Interviewer: A lone tryptophan sits in this helical site on intercellular adhesion protein R from Eubacteriales. We have a nanobody to set against it, with residues numbered sequentially along each chain.

Target: MKRNTKEAILLAALHLFADKGYDGVSVRDIAEAVGIRQSSLYKHYESKQDIFDHILIQMEVQYQQMTQEVRAPQGDMAAVASAYERITTEELKAIARGMFFYWTESDYASQFRKMLMIEQYKSEAKSRLYHEYLTEGPLKYMTELFRLLIERECFIQEDEAFLALEFYAPIFFLMNKYDSGAKRDVLITQLDQHIEHFADHYRKD

Starting nanobody: EVQLVESGGGLVQTGDSLRLSCAASGSIGEYSIMAWFRQAPGKQRELVARVLSGGSTYYADFAKVRFTISRDTAKQTVYLQMSSLRPEDTAVYYCAVIQGFLRYWGQGTQVTVSS

Here is the predicted structure of the unmutated complex.
Amino acid sequence: MKRNTKEAILLAALHLFADKGYDGVSVRDIAEAVGIRQSSLYKHYESKQDIFDHILIQMEVQYQQMTQEVRAPQGDMAAVASAYERITTEELKAIARGMFFYWTESDYASQFRKMLMIEQYKSEAKSRLYHEYLTEGPLKYMTELFRLLIERECFIQEDEAFLALEFYAPIFFLMNKYDSGAKRDVLITQLDQHIEHFADHYRKD
Amino acid sequence: EVQLVESGGGLVQTGDSLRLSCAASGSIGEYSIMAWFRQAPGKQRELVARVLSGGSTYYADFAKVRFTISRDTAKQTVYLQMSSLRPEDTAVYYCAVIQGFLRYWGQGTQVTVSS
Repeated sequence: MKRNTKEAILLAALHLFADKGYDGVSVRDIAEAVGIRQSSLYKHYESKQDIFDHILIQMEVQYQQMTQEVRAPQGDMAAVASAYERITTEELKAIARGMFFYWTESDYASQFRKMLMIEQYKSEAKSRLYHEYLTEGPLKYMTELFRLLIERECFIQEDEAFLALEFYAPIFFLMNKYDSGAKRDVLITQLDQHIEHFADHYRKD
Repeated sequence: EVQLVESGGGLVQTGDSLRLSCAASGSIGEYSIMAWFRQAPGKQRELVARVLSGGSTYYADFAKVRFTISRDTAKQTVYLQMSSLRPEDTAVYYCAVIQGFLRYWGQGTQVTVSS
């Protein structure tokens, strides 16, 4: 007995959407990928759109679990800033590696990122969703974090949005290189060098 | 910028029901999630329930039986119907709008359940 039929449907749909785009996938395709009848799928989800909506809900659950697993600071922004105030560069590298390989190697997260990359060109709503997850969302979060760290004199006086972009953009680029088959060890070296160089240049010690 | 206003909190007795509401101002995306969280004194903020504009819902285990989340998409408003309230439900209840990794929070509404 499949104890996670609802989950199996969701994951199969995610993989198909990441491969063919939302419009290129039917409910029948999803049911076939799971090995169930279409009528059985409808016991769990009302429509293809309902499946897509649940993919978004589940992404938040998956992300919260990941932040705990990589020991990334959590809580309100003041608590997060206090935690990063005390984190060593080596601990920051470890967190960054954990998050990097989550987005590139985790089955759910990597397919989710690829699905949004395909969908961003399909509508304004899908483009907004892509940016909320993968560009503007992360940048807005990091901009606020750097603003607080600058206020606490952990970083030199600088435009916080510039710091956020300079920190995040190389990491985003390296994820694309991973997708193109760049070797894991090479990417780890480049990621570590980026974080060390960023910290050396902008942190106050 | 999204602003959230919660209402409907208060002091009630064990076994009572209470309905919270929260209205969002400003544009929220078509795929936004509206949610309720709660924070008891000395505890971390925890999810109660969430709902998409299409009606898909998710509940924390403690909320599945006794609480119902619903949403009026046209009014950009989310509701939490709480029944069979217990003293352990005492907390500040926060409304949230979730748009990808962007999160917007209300100021919170106090719910106190006396024994």

What kind of evidence do we have?

Designer: The structures are models, and every effect on binding is computed rather than measured. Each mutant is compared with the template, the best design so far.

Interviewer: What does Y58->D + G100->A do to the nanobody?

Designer: It is predicted to boost binding and becomes the template. In CDR3, alanine's methyl packs against target E132 and Y133, which glycine only grazes. In CDR2, position 58 largely lets go of target I57, while neighboring S53 and G54 gain hydrogen bonds to target D53. Either substitution could be responsible.

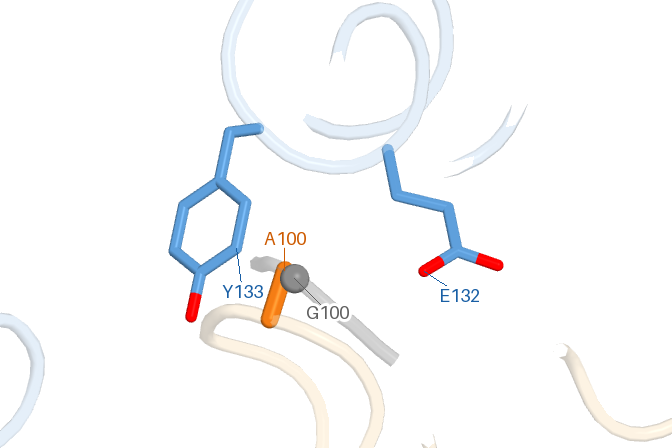
G100->A beside target E132 and Y133, with the old residue in gray, the new in orange and the target in blue. Dashes in these pictures mark polar contacts in a single prediction; a bond that most other predictions lack is treated as absent in the text.

Interviewer: And R50->K + F101->D?

Designer: The calculation disfavors it. Lysine forms a salt bridge with target E60, but aspartate keeps only Y63 from the target cluster that F101 touches: M59, Y63, Y133 and that tryptophan, W103. A small charged group probably suits this nonpolar patch poorly.

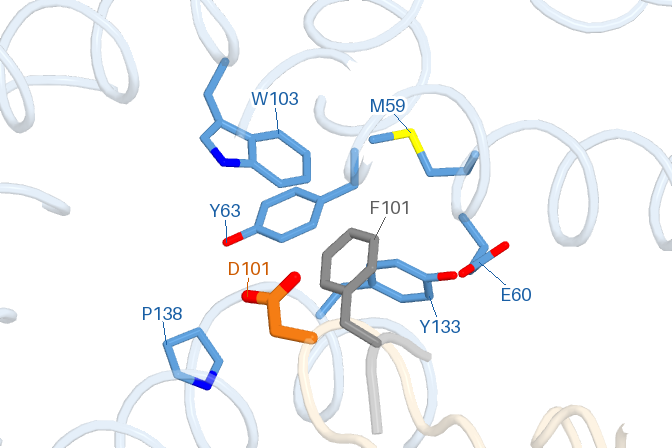
F101->D near target M59, Y63, W103 and Y133.

Interviewer: How about G29->S + E30->D + Y31->F + T57->A?

Designer: This mutant is favored by the calculation, and all four substitutions carry forward. In CDR1, S29 gains a hydrogen bond to target E132, and D30 a salt bridge to target R128. F31 keeps tyrosine's packing, including target F52, L56 and L129, while position 57 has no steady contact either way. The new polar pairings may outweigh hydrogen bonds lost by binder S27 and Q99.

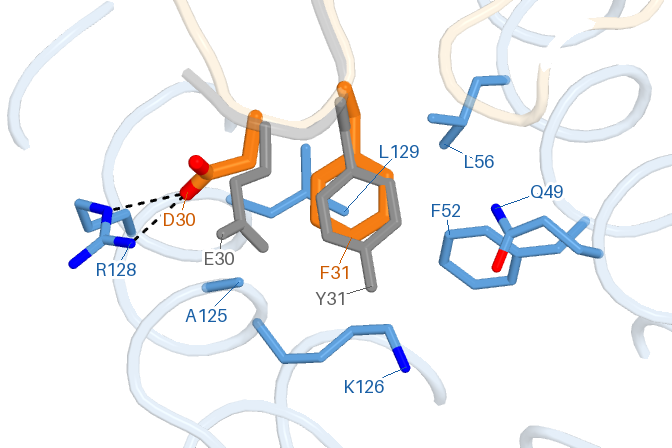
Y31->F and E30->D near target F52, L56, A125, R128 and L129.

Interviewer: What follows from D30->W + R50->Y?

Designer: It is predicted to diminish binding. Tryptophan packs against target A125 and L129 but gives up the R128 salt bridge, and binder F31 slips off target F52 and K126. Tyrosine, like arginine, touches target I57. The CDR1 disturbance is a plausible cause.

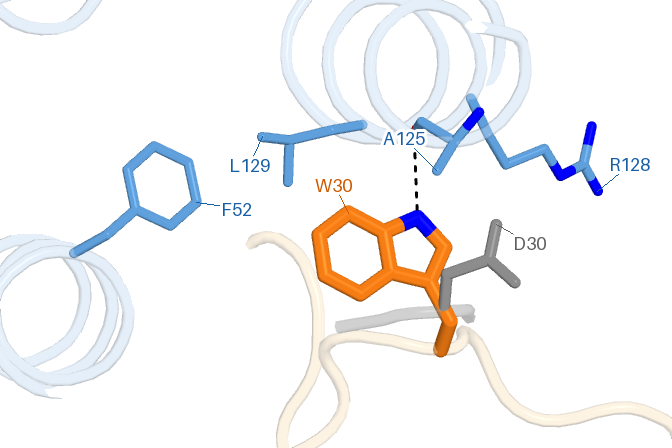
D30->W near target A125, R128 and L129.

Interviewer: And I33->W + F101->M?

Designer: Disfavored by the calculation. Position 33 still meets target I57, with no new partner for its extra bulk. Methionine retains the target's aromatic cluster but loses M59 and E60, so a flexible chain may fill that space less well than a ring.

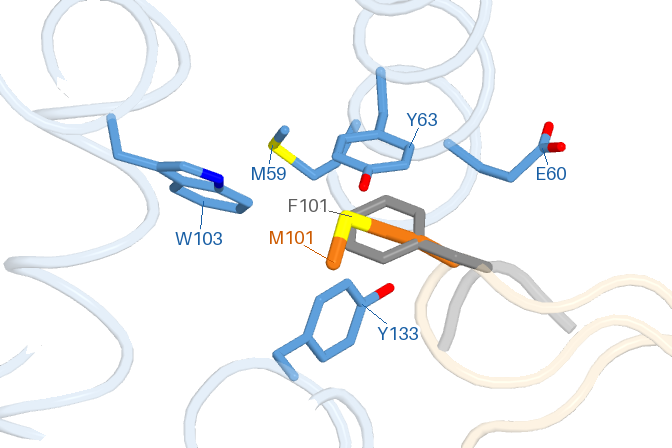
F101->M near target M59, E60, Y63, W103 and Y133.

Interviewer: Where does F31->I + S56->A land?

Designer: It is predicted to diminish binding, and the pose shifts. Isoleucine reaches target L129 and E132 but loses F52, L56, A125 and K126. Alanine lacks the hydroxyl for serine's hydrogen bonds to target E46 and D50. Both losses could matter.

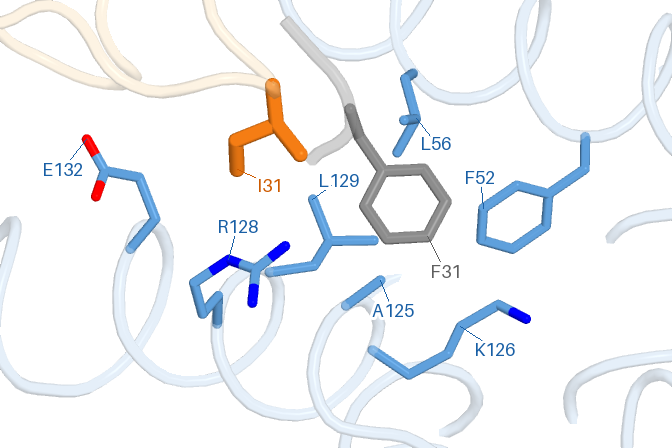
F31->I near target F52, L56, L129 and E132.

Interviewer: What about L52->Y + A100->T?

Designer: The calculation disfavors this pair. Tyrosine trades target H54 for L56, and threonine hydrogen-bonds to target E132. Those look reasonable locally, but the nanobody shifts and its F31 leaves target F52, L56 and K126, which may be the cost.

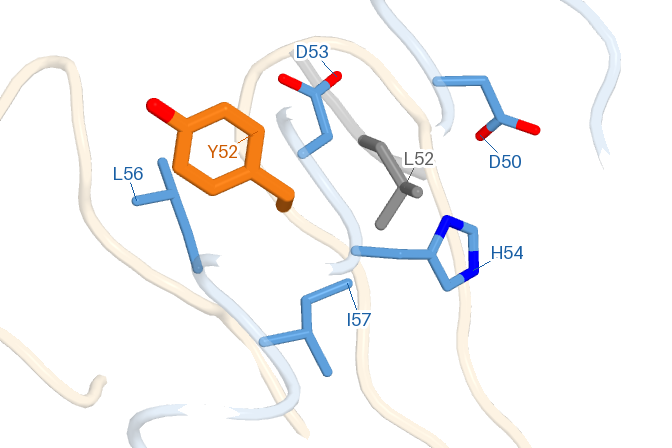
L52->Y near target D53, H54, L56 and I57.

Interviewer: And S56->G + A100->L?

Designer: The mutant is predicted to diminish binding. Leucine leaves target E132 and reaches Y63 and W103, which binder F101 occupies in the template, so the two may compete. Glycine replaces serine's hydrogen bonds with a backbone bond to target D53, and the pose moves.

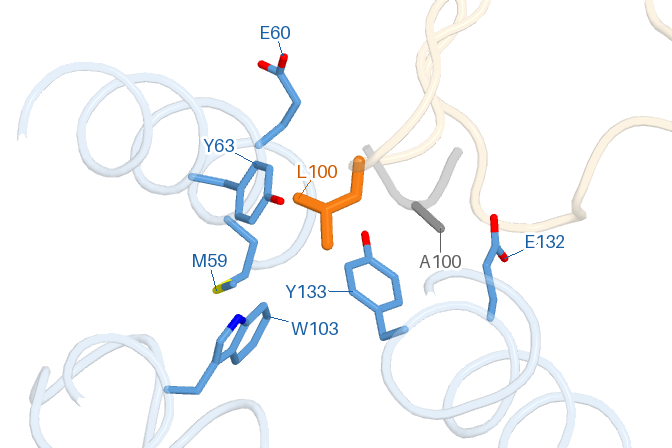
A100->L near target Y63, W103, E132 and Y133.

Interviewer: How does D30->W + L52->K + S53->H + F101->W fare?

Designer: It is strongly disfavored by the calculation. The salt bridge to target R128 goes, as does position 53's hydrogen bond to target D53, and lysine brings charge beside target L56 and I57. In a shifted pose, W101 leaves target Y63 and W103 for G137, P138 and Y141. No single substitution can be blamed.

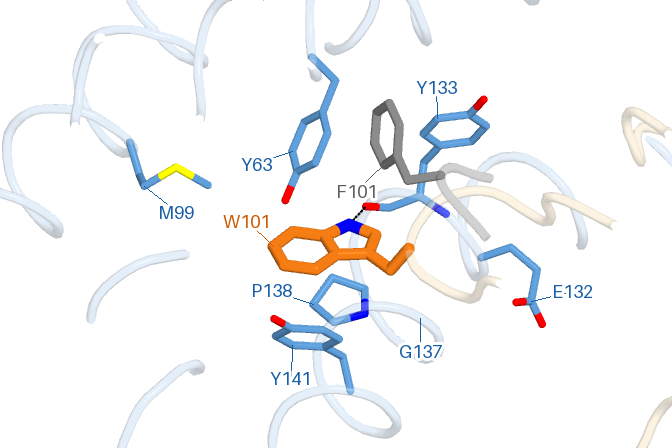
F101->W near target Y63, Y133, G137, P138 and Y141.

Interviewer: And D30->R + I33->Y + L52->Q + Q99->V?

Designer: That is predicted to diminish binding sharply. The model cannot place the nanobody reliably, so there are no new contacts to read. Arginine might repel target R128, and the substitutions at 33 and 52 might spoil packing around target I57, but that is conjecture.

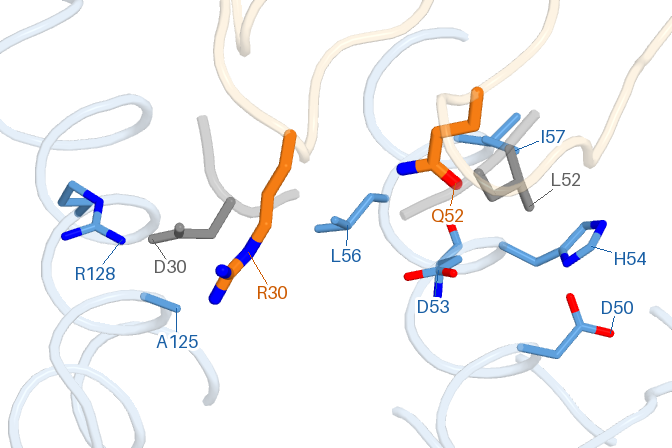
L52->Q and D30->R, with target D53, I57, A125 and R128.

Interviewer: What comes of A100->W + R103->Y?

Designer: The calculation favors it, making it the template. Tryptophan keeps target E132 and Y133, extends over G137, P138 and Y141, and hydrogen-bonds to the Y133 backbone. Binder Y103 packs against and hydrogen-bonds to target E60, where arginine has no steady contact. The pose shifts and binder F31 loses target F52 and K126, but the added CDR3 contacts plausibly compensate.

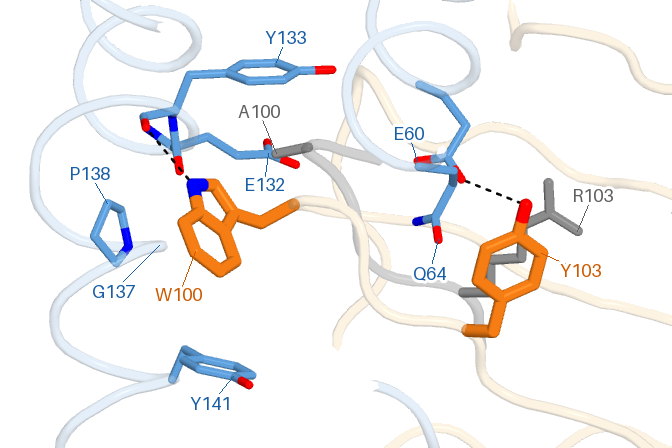
A100->W and R103->Y near target E60, Y133, G137, P138 and Y141.

Interviewer: And S56->D + Y103->N?

Designer: Strongly disfavored by the calculation, with no dependable pose. Template S56 hydrogen-bonds to target D50 and D53, so aspartate there may be repelled. Asparagine also lacks the ring that lies against target E60.

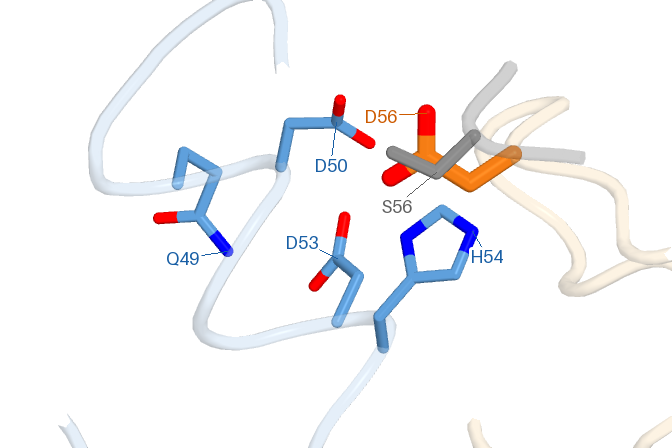
S56->D, with target D50, D53 and H54.

Interviewer: What about D30->W + R50->I?

Designer: It is predicted to diminish binding greatly. Tryptophan touches target R128 but cannot form aspartate's salt bridge. Isoleucine keeps target I57, yet binder I33 loses it. Arginine's positive charge may also suit this acidic face, although lysine's mutant is disfavored too.

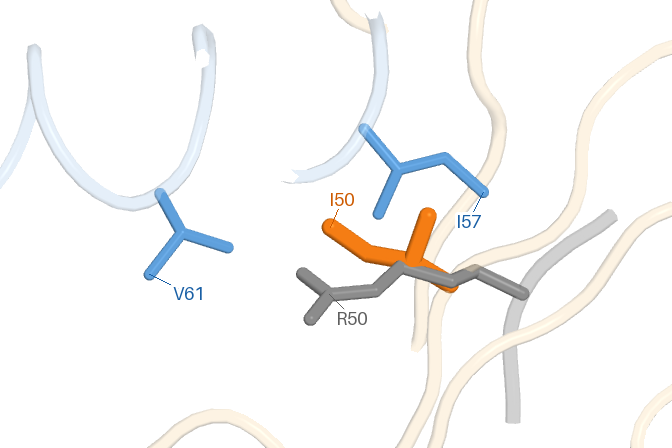
R50->I near target I57 and V61.

Interviewer: And I33->V + D58->E?

Designer: The calculation strongly disfavors it. The shorter valine keeps target I57 but loses E60, while glutamate leaves I57 to hydrogen-bond with target H54. Binder S56 also loses target D53. These modest changes don't fully explain so large a drop.

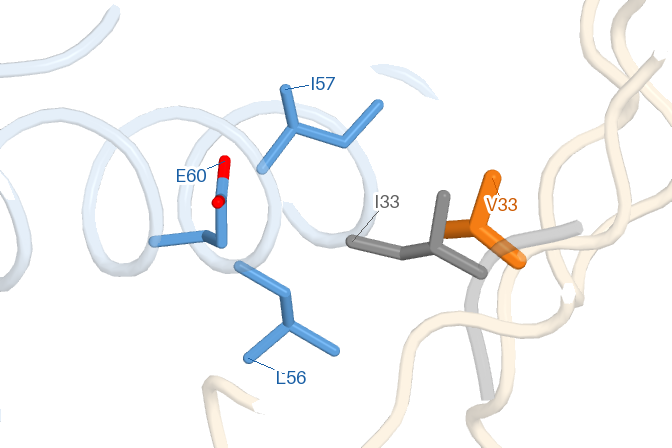
I33->V near target L56, I57 and E60.

Interviewer: How about A57->V + I98->K?

Designer: This mutant is predicted to diminish binding substantially. Position 57 loses its backbone hydrogen bond to target H54. Lysine packs against target E60, as isoleucine does, but forms no salt bridge, so it may be burying an unpaired charge.

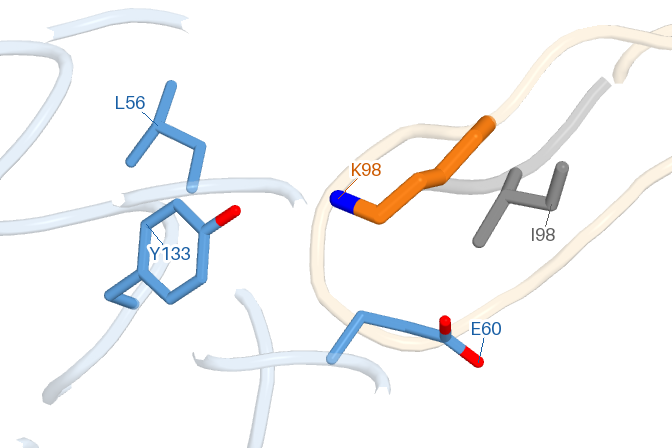
I98->K near target L56, E60 and Y133.

Interviewer: Which design stands best overall?

Designer: The one carrying G29->S + E30->D + Y31->F + T57->A + Y58->D + G100->W + R103->Y. It is strongly favored over the start by the calculation, with a confidently modeled interface.

Final nanobody: EVQLVESGGGLVQTGDSLRLSCAASGSISDFSIMAWFRQAPGKQRELVARVLSGGSADYADFAKVRFTISRDTAKQTVYLQMSSLRPEDTAVYYCAVIQWFLYYWGQGTQVTVSS

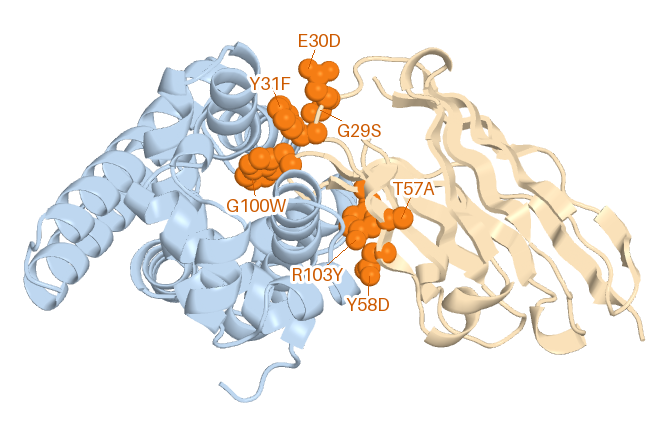
The final complex, with the target in pale blue, the nanobody in pale orange and side chains differing from the start as orange spheres.

Interviewer: What does this target want from a binder?

Designer: Every mutant combines substitutions, so individual preferences are inferred. The predictions favor an aromatic CDR3: W100 across target Y133, P138 and Y141, F101 against target Y63 and W103, and Y103 on target E60. In CDR1, they favor S29 for target E132, acidic D30 for target R128, and F31 against target A125 and L129. Around target I57 they favor keeping binder I33, R50 and L52, with the S56 hydroxyl facing target D50 and D53.

They disfavor mutants that lose the salt bridge at binder position 30, replace phenylalanine at 31 or 101, or put an acid at 56 or lysine at 98. Extra bulk seems useful where it reaches fresh surface while the other main anchors stay engaged.